Scientist: The target is a STAS domain-containing protein from an unclassified Helicobacter: MAHIEISQTPKNEPFIRCVGKVKTDDEFLEFKEKIRPTIQALKNTNGDKTIFIFLIDSYPISLPMIGYLLKLKENDGLDLKLYTNSIKLFGFFQTLELNEKIEISIKNL

The starting nanobody, numbered sequentially along its chain, is: QVQLQESGGGLVQAGGSLRLSCAASGNIDDLYFMGWYRQAPGKEREFVAAILSKRLTVYADSVKGRFTISRDNAKNTVYLQMNSLKPEDTAVYYCASDVGTYWGQGTQVTVSS

The predicted pose of the binder on its target:
Amino acid sequence: MAHIEISQTPKNEPFIRCVGKVKTDDEFLEFKEKIRPTIQALKNTNGDKTIFIFLIDSYPISLPMIGYLLKLKENDGLDLKLYTNSIKLFGFFQTLELNEKIEISIKNL
Amino acid sequence: QVQLQESGGGLVQAGGSLRLSCAASGNIDDLYFMGWYRQAPGKEREFVAAILSKRLTVYADSVKGRFTISRDNAKNTVYLQMNSLKPEDTAVYYCASDVGTYWGQGTQVTVSS
């Protein structure tokens, strides 16, 4: 199961670290439930809706997880920024052209 | 809760075509994953195709170029157009939505040689 840490940037923007794979349906549901309060609070703000998710060693990743990330950006109107340290995950996102829809960057720990 | 109902299966000769439908109902405001899986007798269920969010499509290698997934948002229905069917495509096809939590009952596709 992936380990999920929630913190804030110096600008008080939510910063979510997801360490490990989110491969199974149960793993994804746990991720979704863990970050739900942060997502709901951000959706209710009247201002900046920036949120960072850092996917650390998170390859492979489930398709429902990717769908959920797209929903956060496209349906919920969040300014979602993805980071990953995994070149494999970044490459997989590019084969899906996900980088055309969500800002995605490679970051080292 | 989301209810999923598959339809459109049947018997077809190799090289033929079928169009499967998956109608979603219930609390459907925010479906971010809809996909098709299939299971042949004695085999594990395998991924076929998915539509992520509203239009990002993903296919298993075995069906690329032959199958097309699409979504009619007005009808909350996802379609799987299956062309150039082969006997190895014979399976029960299942629709799944959101993390695979909601599954339909399945529709049989049989491709005769």

Colleague: Every structure and outcome here comes from computational prediction, with nothing measured in an assay.

Scientist: The first variant is Lys54Tyr, in the binder's CDR2, where the lysine only grazes the target's Asn75. What happens?

Colleague: It ranks worse, so the starting design remains the incumbent. No reliable pose emerges for the variant. A rigid aromatic ring may suit this spot less well than a flexible, charged chain, but so faint an original contact explains little.

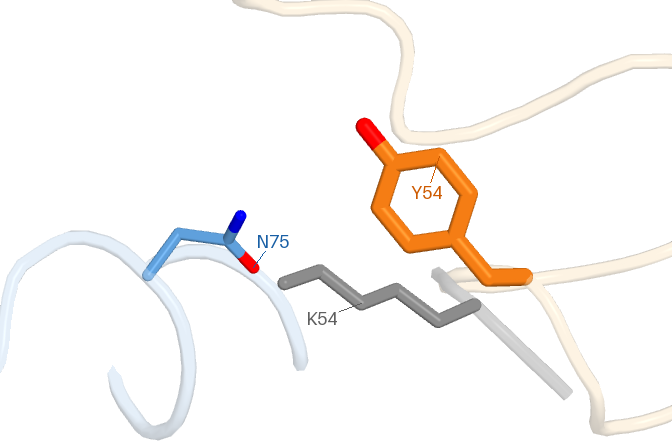
Lys54Tyr is shown near the target's Asn75, with the old side chain gray, the new one orange and target residues blue. Throughout, dashed lines are the polar contacts of just the one model drawn; the text goes by what most predictions agree on, which may be fewer bonds.

Scientist: Next door, Ser53 rests on the target's Leu70 and hydrogen-bonds to Glu74. How does Ser53Gly fare?

Colleague: It is predicted to improve binding and becomes the incumbent. Glycine only brushes the target's Gly67, Leu70 and Glu74, but the backbone of the binder's Lys54 now hydrogen-bonds to Glu74. Removing the side chain probably lets the loop settle against this helix.

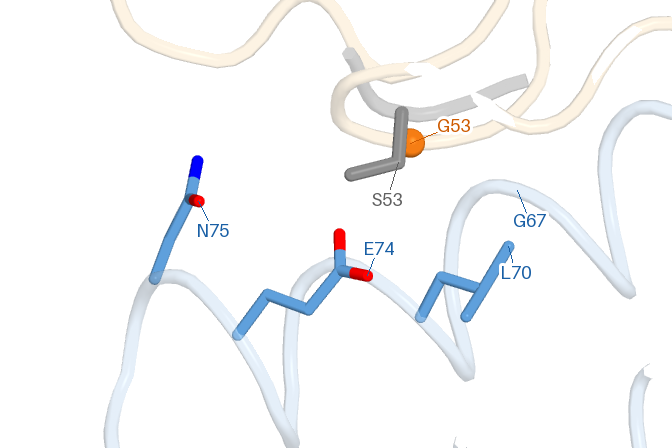
Ser53Gly is shown with the target's Gly67, Leu70, Glu74 and Asn75.

Scientist: What about Asp30Glu/Leu56Phe? Asp30 in CDR1 lies against the target's Lys71, and Leu56 in CDR2 against Leu70, Leu98 and Lys101.

Colleague: The modelled interaction gets much weaker. Glu30 has no lasting contact with the target. Phe56 keeps the leucine's partners and adds Leu96, while the binder's Val58 loses its hold on that same residue. The longer acid may be misplaced, or the ring may crowd its neighbor; the pair doesn't separate these possibilities.

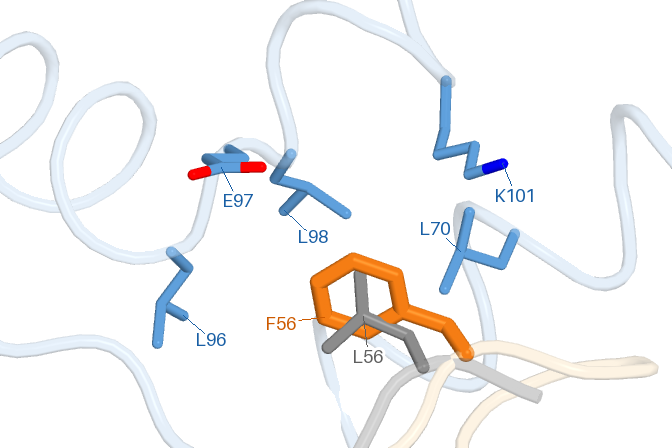
Leu56Phe is shown with the target's Leu70, Leu96, Glu97, Leu98 and Lys101.

Scientist: Take Phe33Tyr/Leu52Trp. Phe33 in CDR1 sits on the target's Leu63 and Pro64, and Leu52 in CDR2 on Leu63 and Ile66.

Colleague: That ranks far worse, with no dependable pose. Both substitutions add bulk over one hydrophobic patch, and tyrosine also brings a polar hydroxyl. The patch may lack room for them, though either could be responsible.

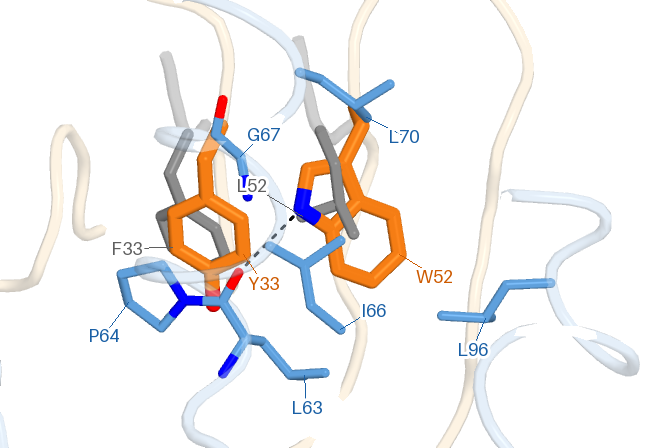
Phe33Tyr/Leu52Trp is shown with target residues including Leu63, Pro64 and Ile66.

Scientist: Lys54 now leans on the target's Glu74 and bonds to it through its own backbone. What does Lys54Arg do?

Colleague: Predicted binding is essentially unchanged, and the incumbent keeps its lysine. Arginine preserves those contacts and adds a hydrogen bond to the target's Asn75, with no evident benefit. Set beside the tyrosine result, this suggests that a long, positively charged side chain suits the position.

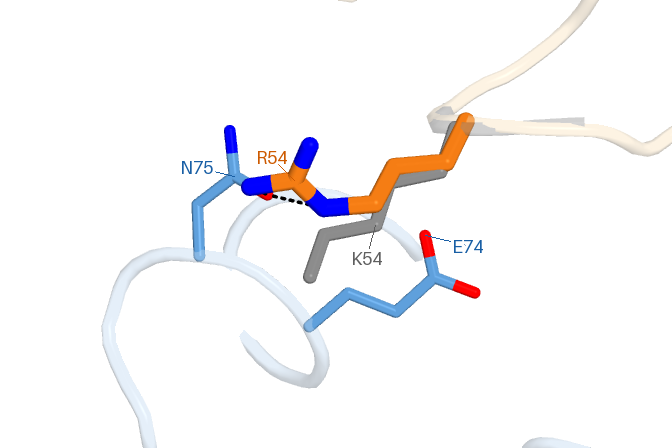
Lys54Arg is shown with the target's Glu74 and Asn75.

Scientist: Consider Leu56His/Asp98Asn. Leu56 touches the target's Leu70, Leu98 and Lys101, while Asp98 in CDR3 has no consistent partner.

Colleague: The pair is expected to help, and both substitutions carry forward. His56 hydrogen-bonds to the target's Leu96 backbone and to Lys101, and rests against Glu97 and Leu98. Asn98 skims Pro64, and the binder's Lys54 gains a bond to the Glu74 backbone. Histidine plausibly suits a target loop that offers both polar and nonpolar groups, but removing the aspartate's charge could matter too, so neither earns sole credit.

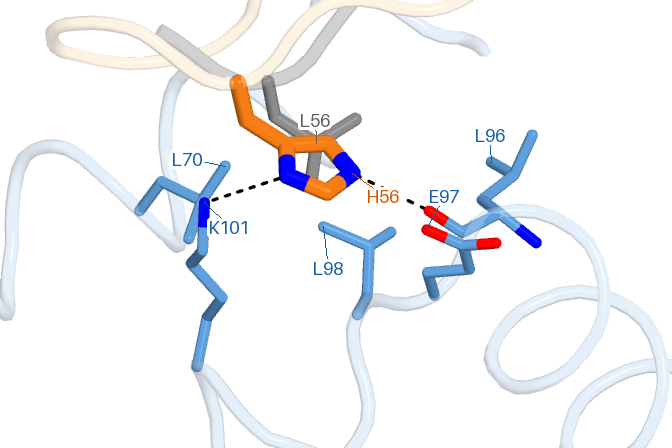
Leu56His is shown with the target's Leu70, Leu96, Glu97, Leu98 and Lys101.

Scientist: Asp29 in the binder's CDR1 makes no persistent contact with the target. What comes of Asp29Ile?

Colleague: It is predicted to impair binding severely. Isoleucine finds no partner either, yet the pose shifts. The binder's Tyr32 loses the target's Phe28, Gly67 and its hydrogen bond to Lys32, moving onto Leu70. The binder's Leu52 picks up Leu96, and Asn98 picks up Gly67. Asp29 may help shape CDR1, or its charge may complement the target's lysines from a distance.

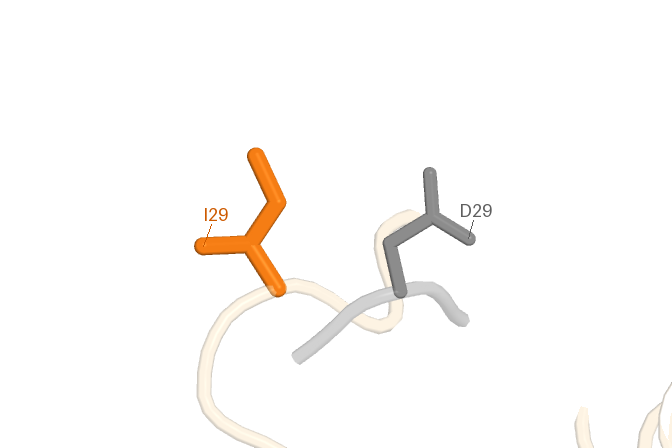
Asp29Ile is shown with the old binder laid onto the new pose and no target residue close enough to draw.

Scientist: Tyr32 itself nestles among the target's Phe28, Gly67, Tyr68 and Lys71, and hydrogen-bonds to Lys32. How about Tyr32Glu?

Colleague: This variant ranks far worse. Glutamate forms a salt bridge with the target's Lys32 and still touches Gly67, Tyr68 and Lys71, but loses Phe28. The binder's Lys54 and His56 gain some packing elsewhere. Apparently a charge pair cannot replace a broad aromatic ring lying between these helices.

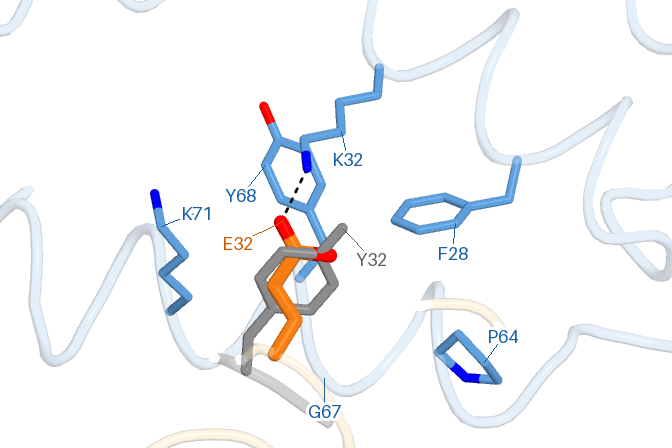
Tyr32Glu is shown with target residues including Phe28, Lys32, Gly67, Tyr68 and Lys71.

Scientist: And Leu52Met, where the leucine meets the target's Leu63 and Ile66?

Colleague: Expect it to hurt badly. Methionine keeps both partners and reaches the target's Gly67 and Leu70, while the binder's His56 loses its hydrogen bond to Lys101. The longer chain may nudge CDR2 out of place. That would fit the earlier tryptophan variant too, although it carried another substitution.

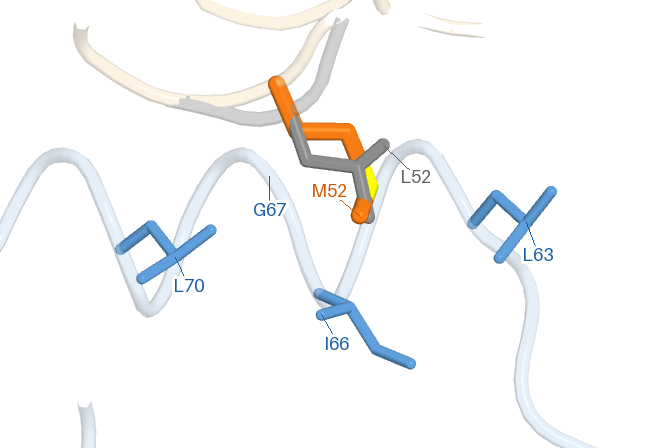
Leu52Met is shown with the target's Leu63, Ile66, Gly67 and Leu70.

Scientist: In CDR3, Gly100 makes only glancing contact with the target's Asp25. What is the prediction for Gly100Leu?

Colleague: The modelled interaction gets stronger, making this the incumbent. Leu100 lies against the target's Pro64, and its backbone hydrogen-bonds to Asp25. The binder's Thr101 also engages Asp25, through packing and hydrogen bonds from backbone and side chain, though Val99 lets go of the target's Phe28. Leucine probably adds hydrophobic contact while steadying the loop beside the aspartate.

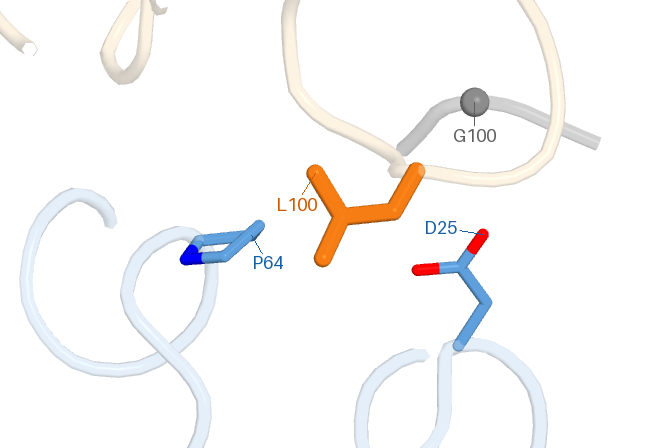
Gly100Leu is shown with the target's Asp25 and Pro64.

Scientist: Then there is Phe33Asp/Val99Ser. Phe33 covers the target's Leu63 and Pro64, and Val99 in CDR3 touches Asp25 and Leu29.

Colleague: Predicted binding diminishes sharply, and the variant has no trustworthy pose. Both positions trade a hydrophobic side chain for a small polar one. Burying a charge against leucine and proline would be costly, but the serine could contribute as well.

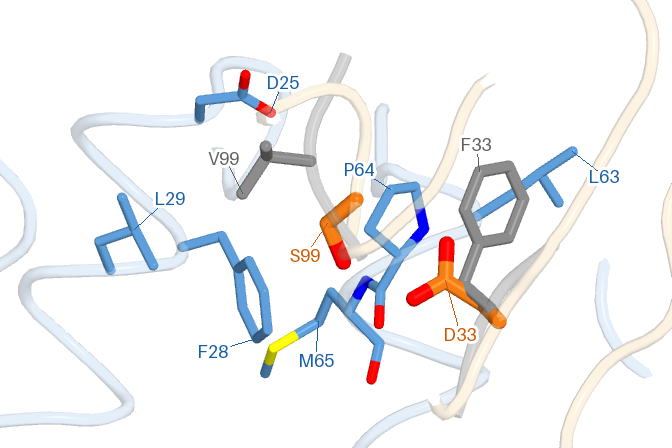
Phe33Asp/Val99Ser is laid onto the earlier design's pose, with target residues including Asp25, Leu29, Leu63 and Pro64.

Scientist: The binder's Asn98 only brushes the target's Phe28 and Pro64. Where does Asn98Val land?

Colleague: It ranks far worse, without a convincing pose. Those light contacts don't account for such a drop. Aspartate and asparagine both permit a pose here, and both can adopt backbone shapes that valine disfavors, so the position may mainly set the conformation of CDR3.

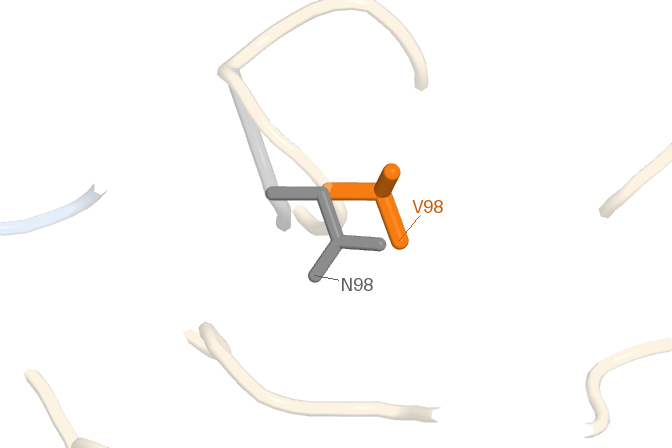
Asn98Val is shown with no target residue close enough to draw.

Scientist: Gly53Ser/Leu100Gly restores two starting residues. Gly53 skims the target's Gly67, Leu70 and Glu74, while Leu100 touches Pro64 and bonds to Asp25 through its backbone. What follows?

Colleague: The modelled interaction becomes much weaker. Ser53 regains its Leu70 contact and Glu74 hydrogen bond, and Gly100 keeps the Asp25 bond but loses Pro64. Although CDR2 gains some packing, the binder's Lys54 backbone releases Glu74, Asp30 leaves Lys71, and Tyr32 loses its bond to the target's Lys32. This agrees with the earlier gains from Gly53 and Leu100 individually, and suggests that serine's own bond comes at the expense of a better overall fit.

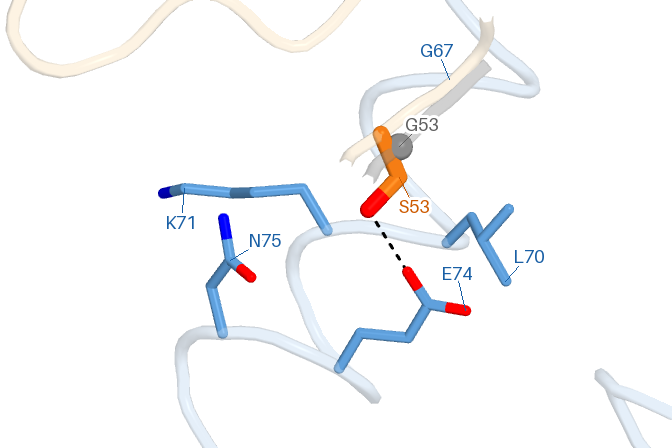
Gly53Ser is shown with the target's Gly67, Leu70, Lys71, Glu74 and Asn75.

Scientist: What about Val99Leu, with the valine resting on the target's Asp25 and Leu29?

Colleague: It ranks about level with the incumbent, so valine stays. Leucine keeps both contacts and extends to the target's Phe28. There seems to be room for a slightly larger hydrophobic side chain, with no clear reward for filling it.

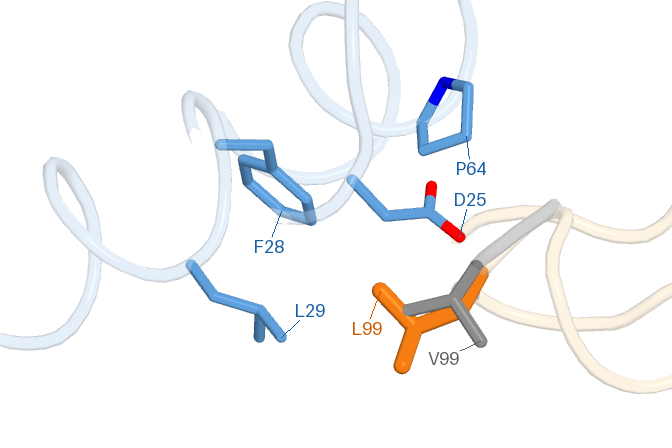
Val99Leu is shown with the target's Asp25, Phe28, Leu29 and Pro64.

Scientist: Tyr32Ile replaces the ring that contacts the target's Phe28, Gly67, Tyr68 and Lys71 and bonds to Lys32. How does it do?

Colleague: It is predicted to impair binding greatly, and no reliable pose is found. Isoleucine is hydrophobic, but lacks tyrosine's reach, flat face and hydroxyl. Together with the glutamate result, that suggests neither hydrophobicity nor a polar tip is enough by itself.

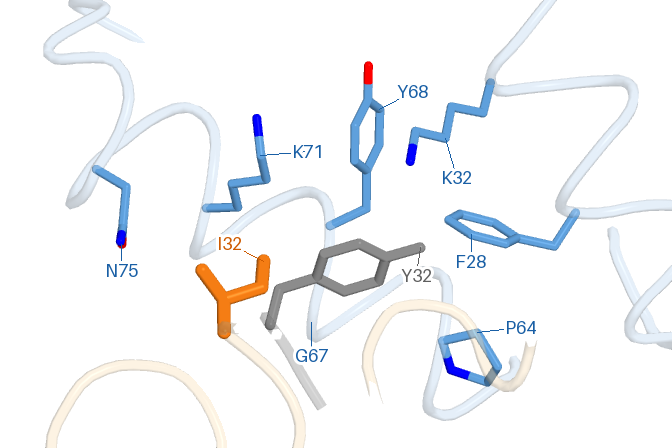
Tyr32Ile is shown with target residues including Phe28, Lys32, Gly67, Tyr68 and Lys71.

Scientist: And Tyr32Ile/Leu100Phe? That changes the same tyrosine along with the leucine beside the target's Asp25 and Pro64.

Colleague: This too ranks far worse than the incumbent, and its placement is uncertain. Tyr32Ile alone already causes a large drop, so we learn only that phenylalanine at position 100 doesn't rescue it.

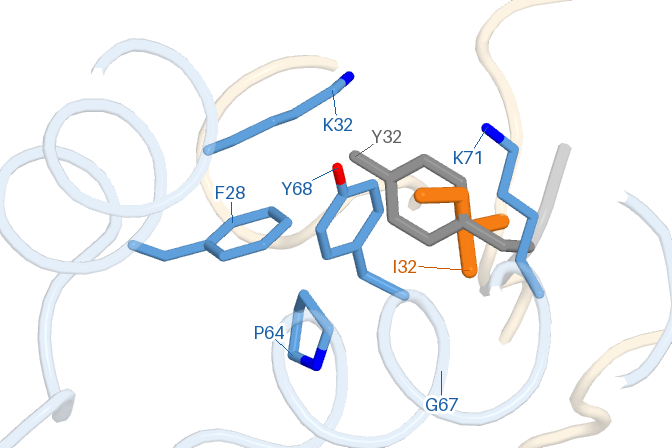
Tyr32Ile is shown with the variant laid onto the earlier design's pose, near target residues including Phe28, Lys32, Tyr68 and Lys71.

Scientist: Take Asp30Leu/Phe33His. In the incumbent, Asp30 lies against the target's Lys71 and forms a salt bridge with it, while Phe33 sits on Leu63 and Pro64.

Colleague: The pair is expected to hurt a great deal, and no credible pose results. Leucine cannot make the salt bridge, and histidine brings a smaller, more polar ring to a hydrophobic patch. Either could explain the loss.

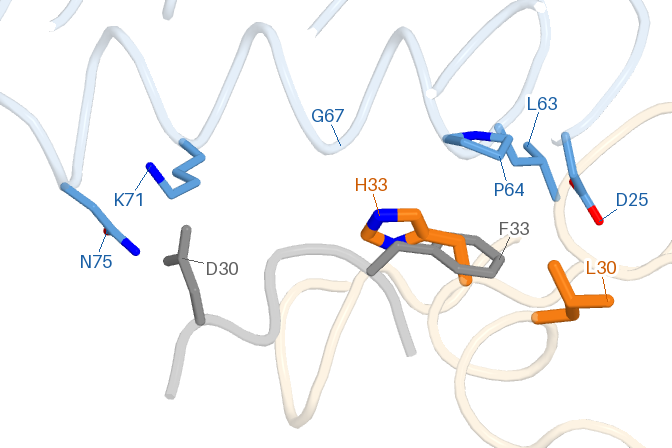
Asp30Leu/Phe33His is shown with target residues including Leu63, Pro64 and Lys71.

Scientist: How does Phe33Val/Val99Lys compare? The old residues contact the target's Leu63 and Pro64, and its Asp25 and Leu29, respectively.

Colleague: Modelled binding is far weaker, and the nanobody adopts a different pose. Val33 touches only Leu63, and Lys99 finds no stable partner, even though the old valine lay beside an aspartate. A shrunken hydrophobic anchor and an unpaired charge are both plausible causes.

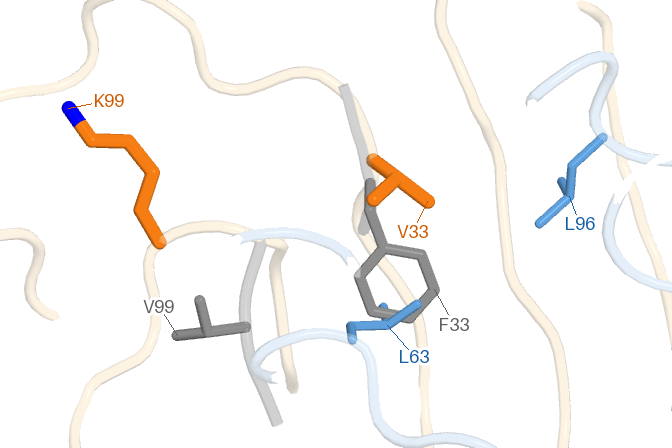
Phe33Val/Val99Lys is shown with the old binder laid onto the new pose, near the target's Leu63 and Leu96.

Scientist: And Phe33Leu/Val99Thr, again changing the binder residues over Leu63 and Pro64, and over Asp25 and Leu29?

Colleague: It ranks far worse, with no secure pose. Leucine stays hydrophobic and threonine keeps valine's shape, yet one gives up the aromatic face and the other swaps a methyl for a hydroxyl. These sites may need a close match, though the pair doesn't reveal which matters more.

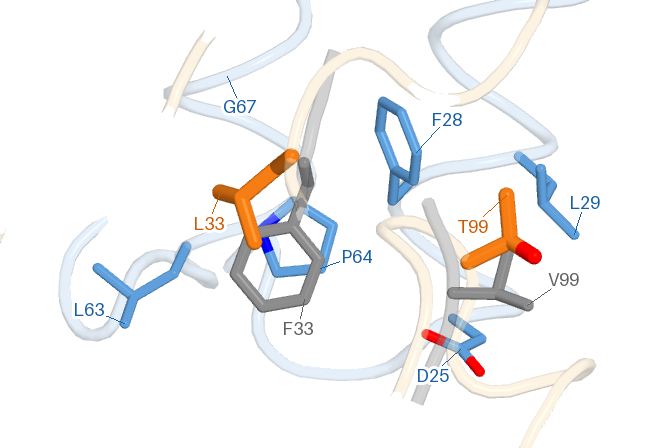
Phe33Leu/Val99Thr is laid onto the earlier design's pose, with target residues including Asp25, Leu29, Leu63 and Pro64.

Scientist: Which design is best overall?

Colleague: The one carrying Ser53Gly/Leu56His/Asp98Asn/Gly100Leu. It ranks far better than the start, and its interface is predicted with confidence. Its sequence is: QVQLQESGGGLVQAGGSLRLSCAASGNIDDLYFMGWYRQAPGKEREFVAAILGKRHTVYADSVKGRFTISRDNAKNTVYLQMNSLKPEDTAVYYCASNVLTYWGQGTQVTVSS

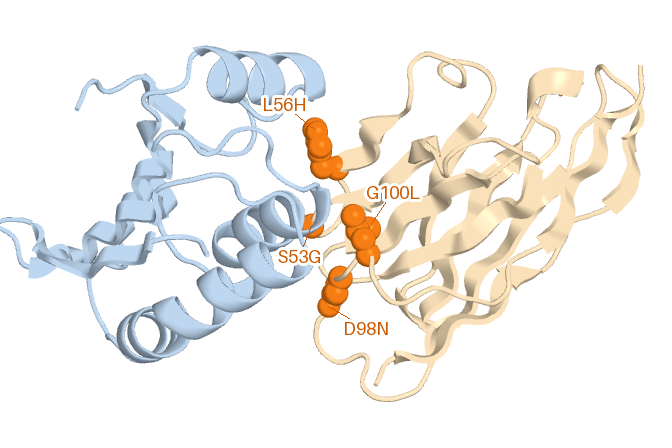
The whole final complex is shown with the target pale blue, the binder pale orange and the side chains that differ from the start as orange spheres.

Scientist: So what does this target want from a binder?

Colleague: The predictions favor a closely fitted hydrophobic center. The binder's Phe33, framework Phe47 and Leu52 gather around the target's Leu63, Pro64 and Ile66, with Val58 on Leu96. Tyr32 supplies an aromatic ring between the helices and a hydrogen bond to the target's Lys32. Every variant replacing Phe33 ranks far worse, although it is never changed alone.

Around that center, they favor Asp30 paired with the target's Lys71, glycine at 53, and lysine or arginine at 54 with its backbone bonded to Glu74. His56 fits the target loop from Leu96 to Lys101, with its benefit seen only alongside Asn98. In CDR3, they favor valine or leucine at 99, and Leu100 on Pro64, with Leu100 and Thr101 hydrogen-bonding to Asp25.

They argue against replacing Tyr32, lengthening Leu52, putting tyrosine at 54, or making 33 and 99 polar together. They also disfavor branched hydrophobic residues at the binder's 29 and 98, which seem to matter despite little direct contact. An added contact or salt bridge is no assurance of better predicted binding, particularly if it disturbs the fit of its neighbors.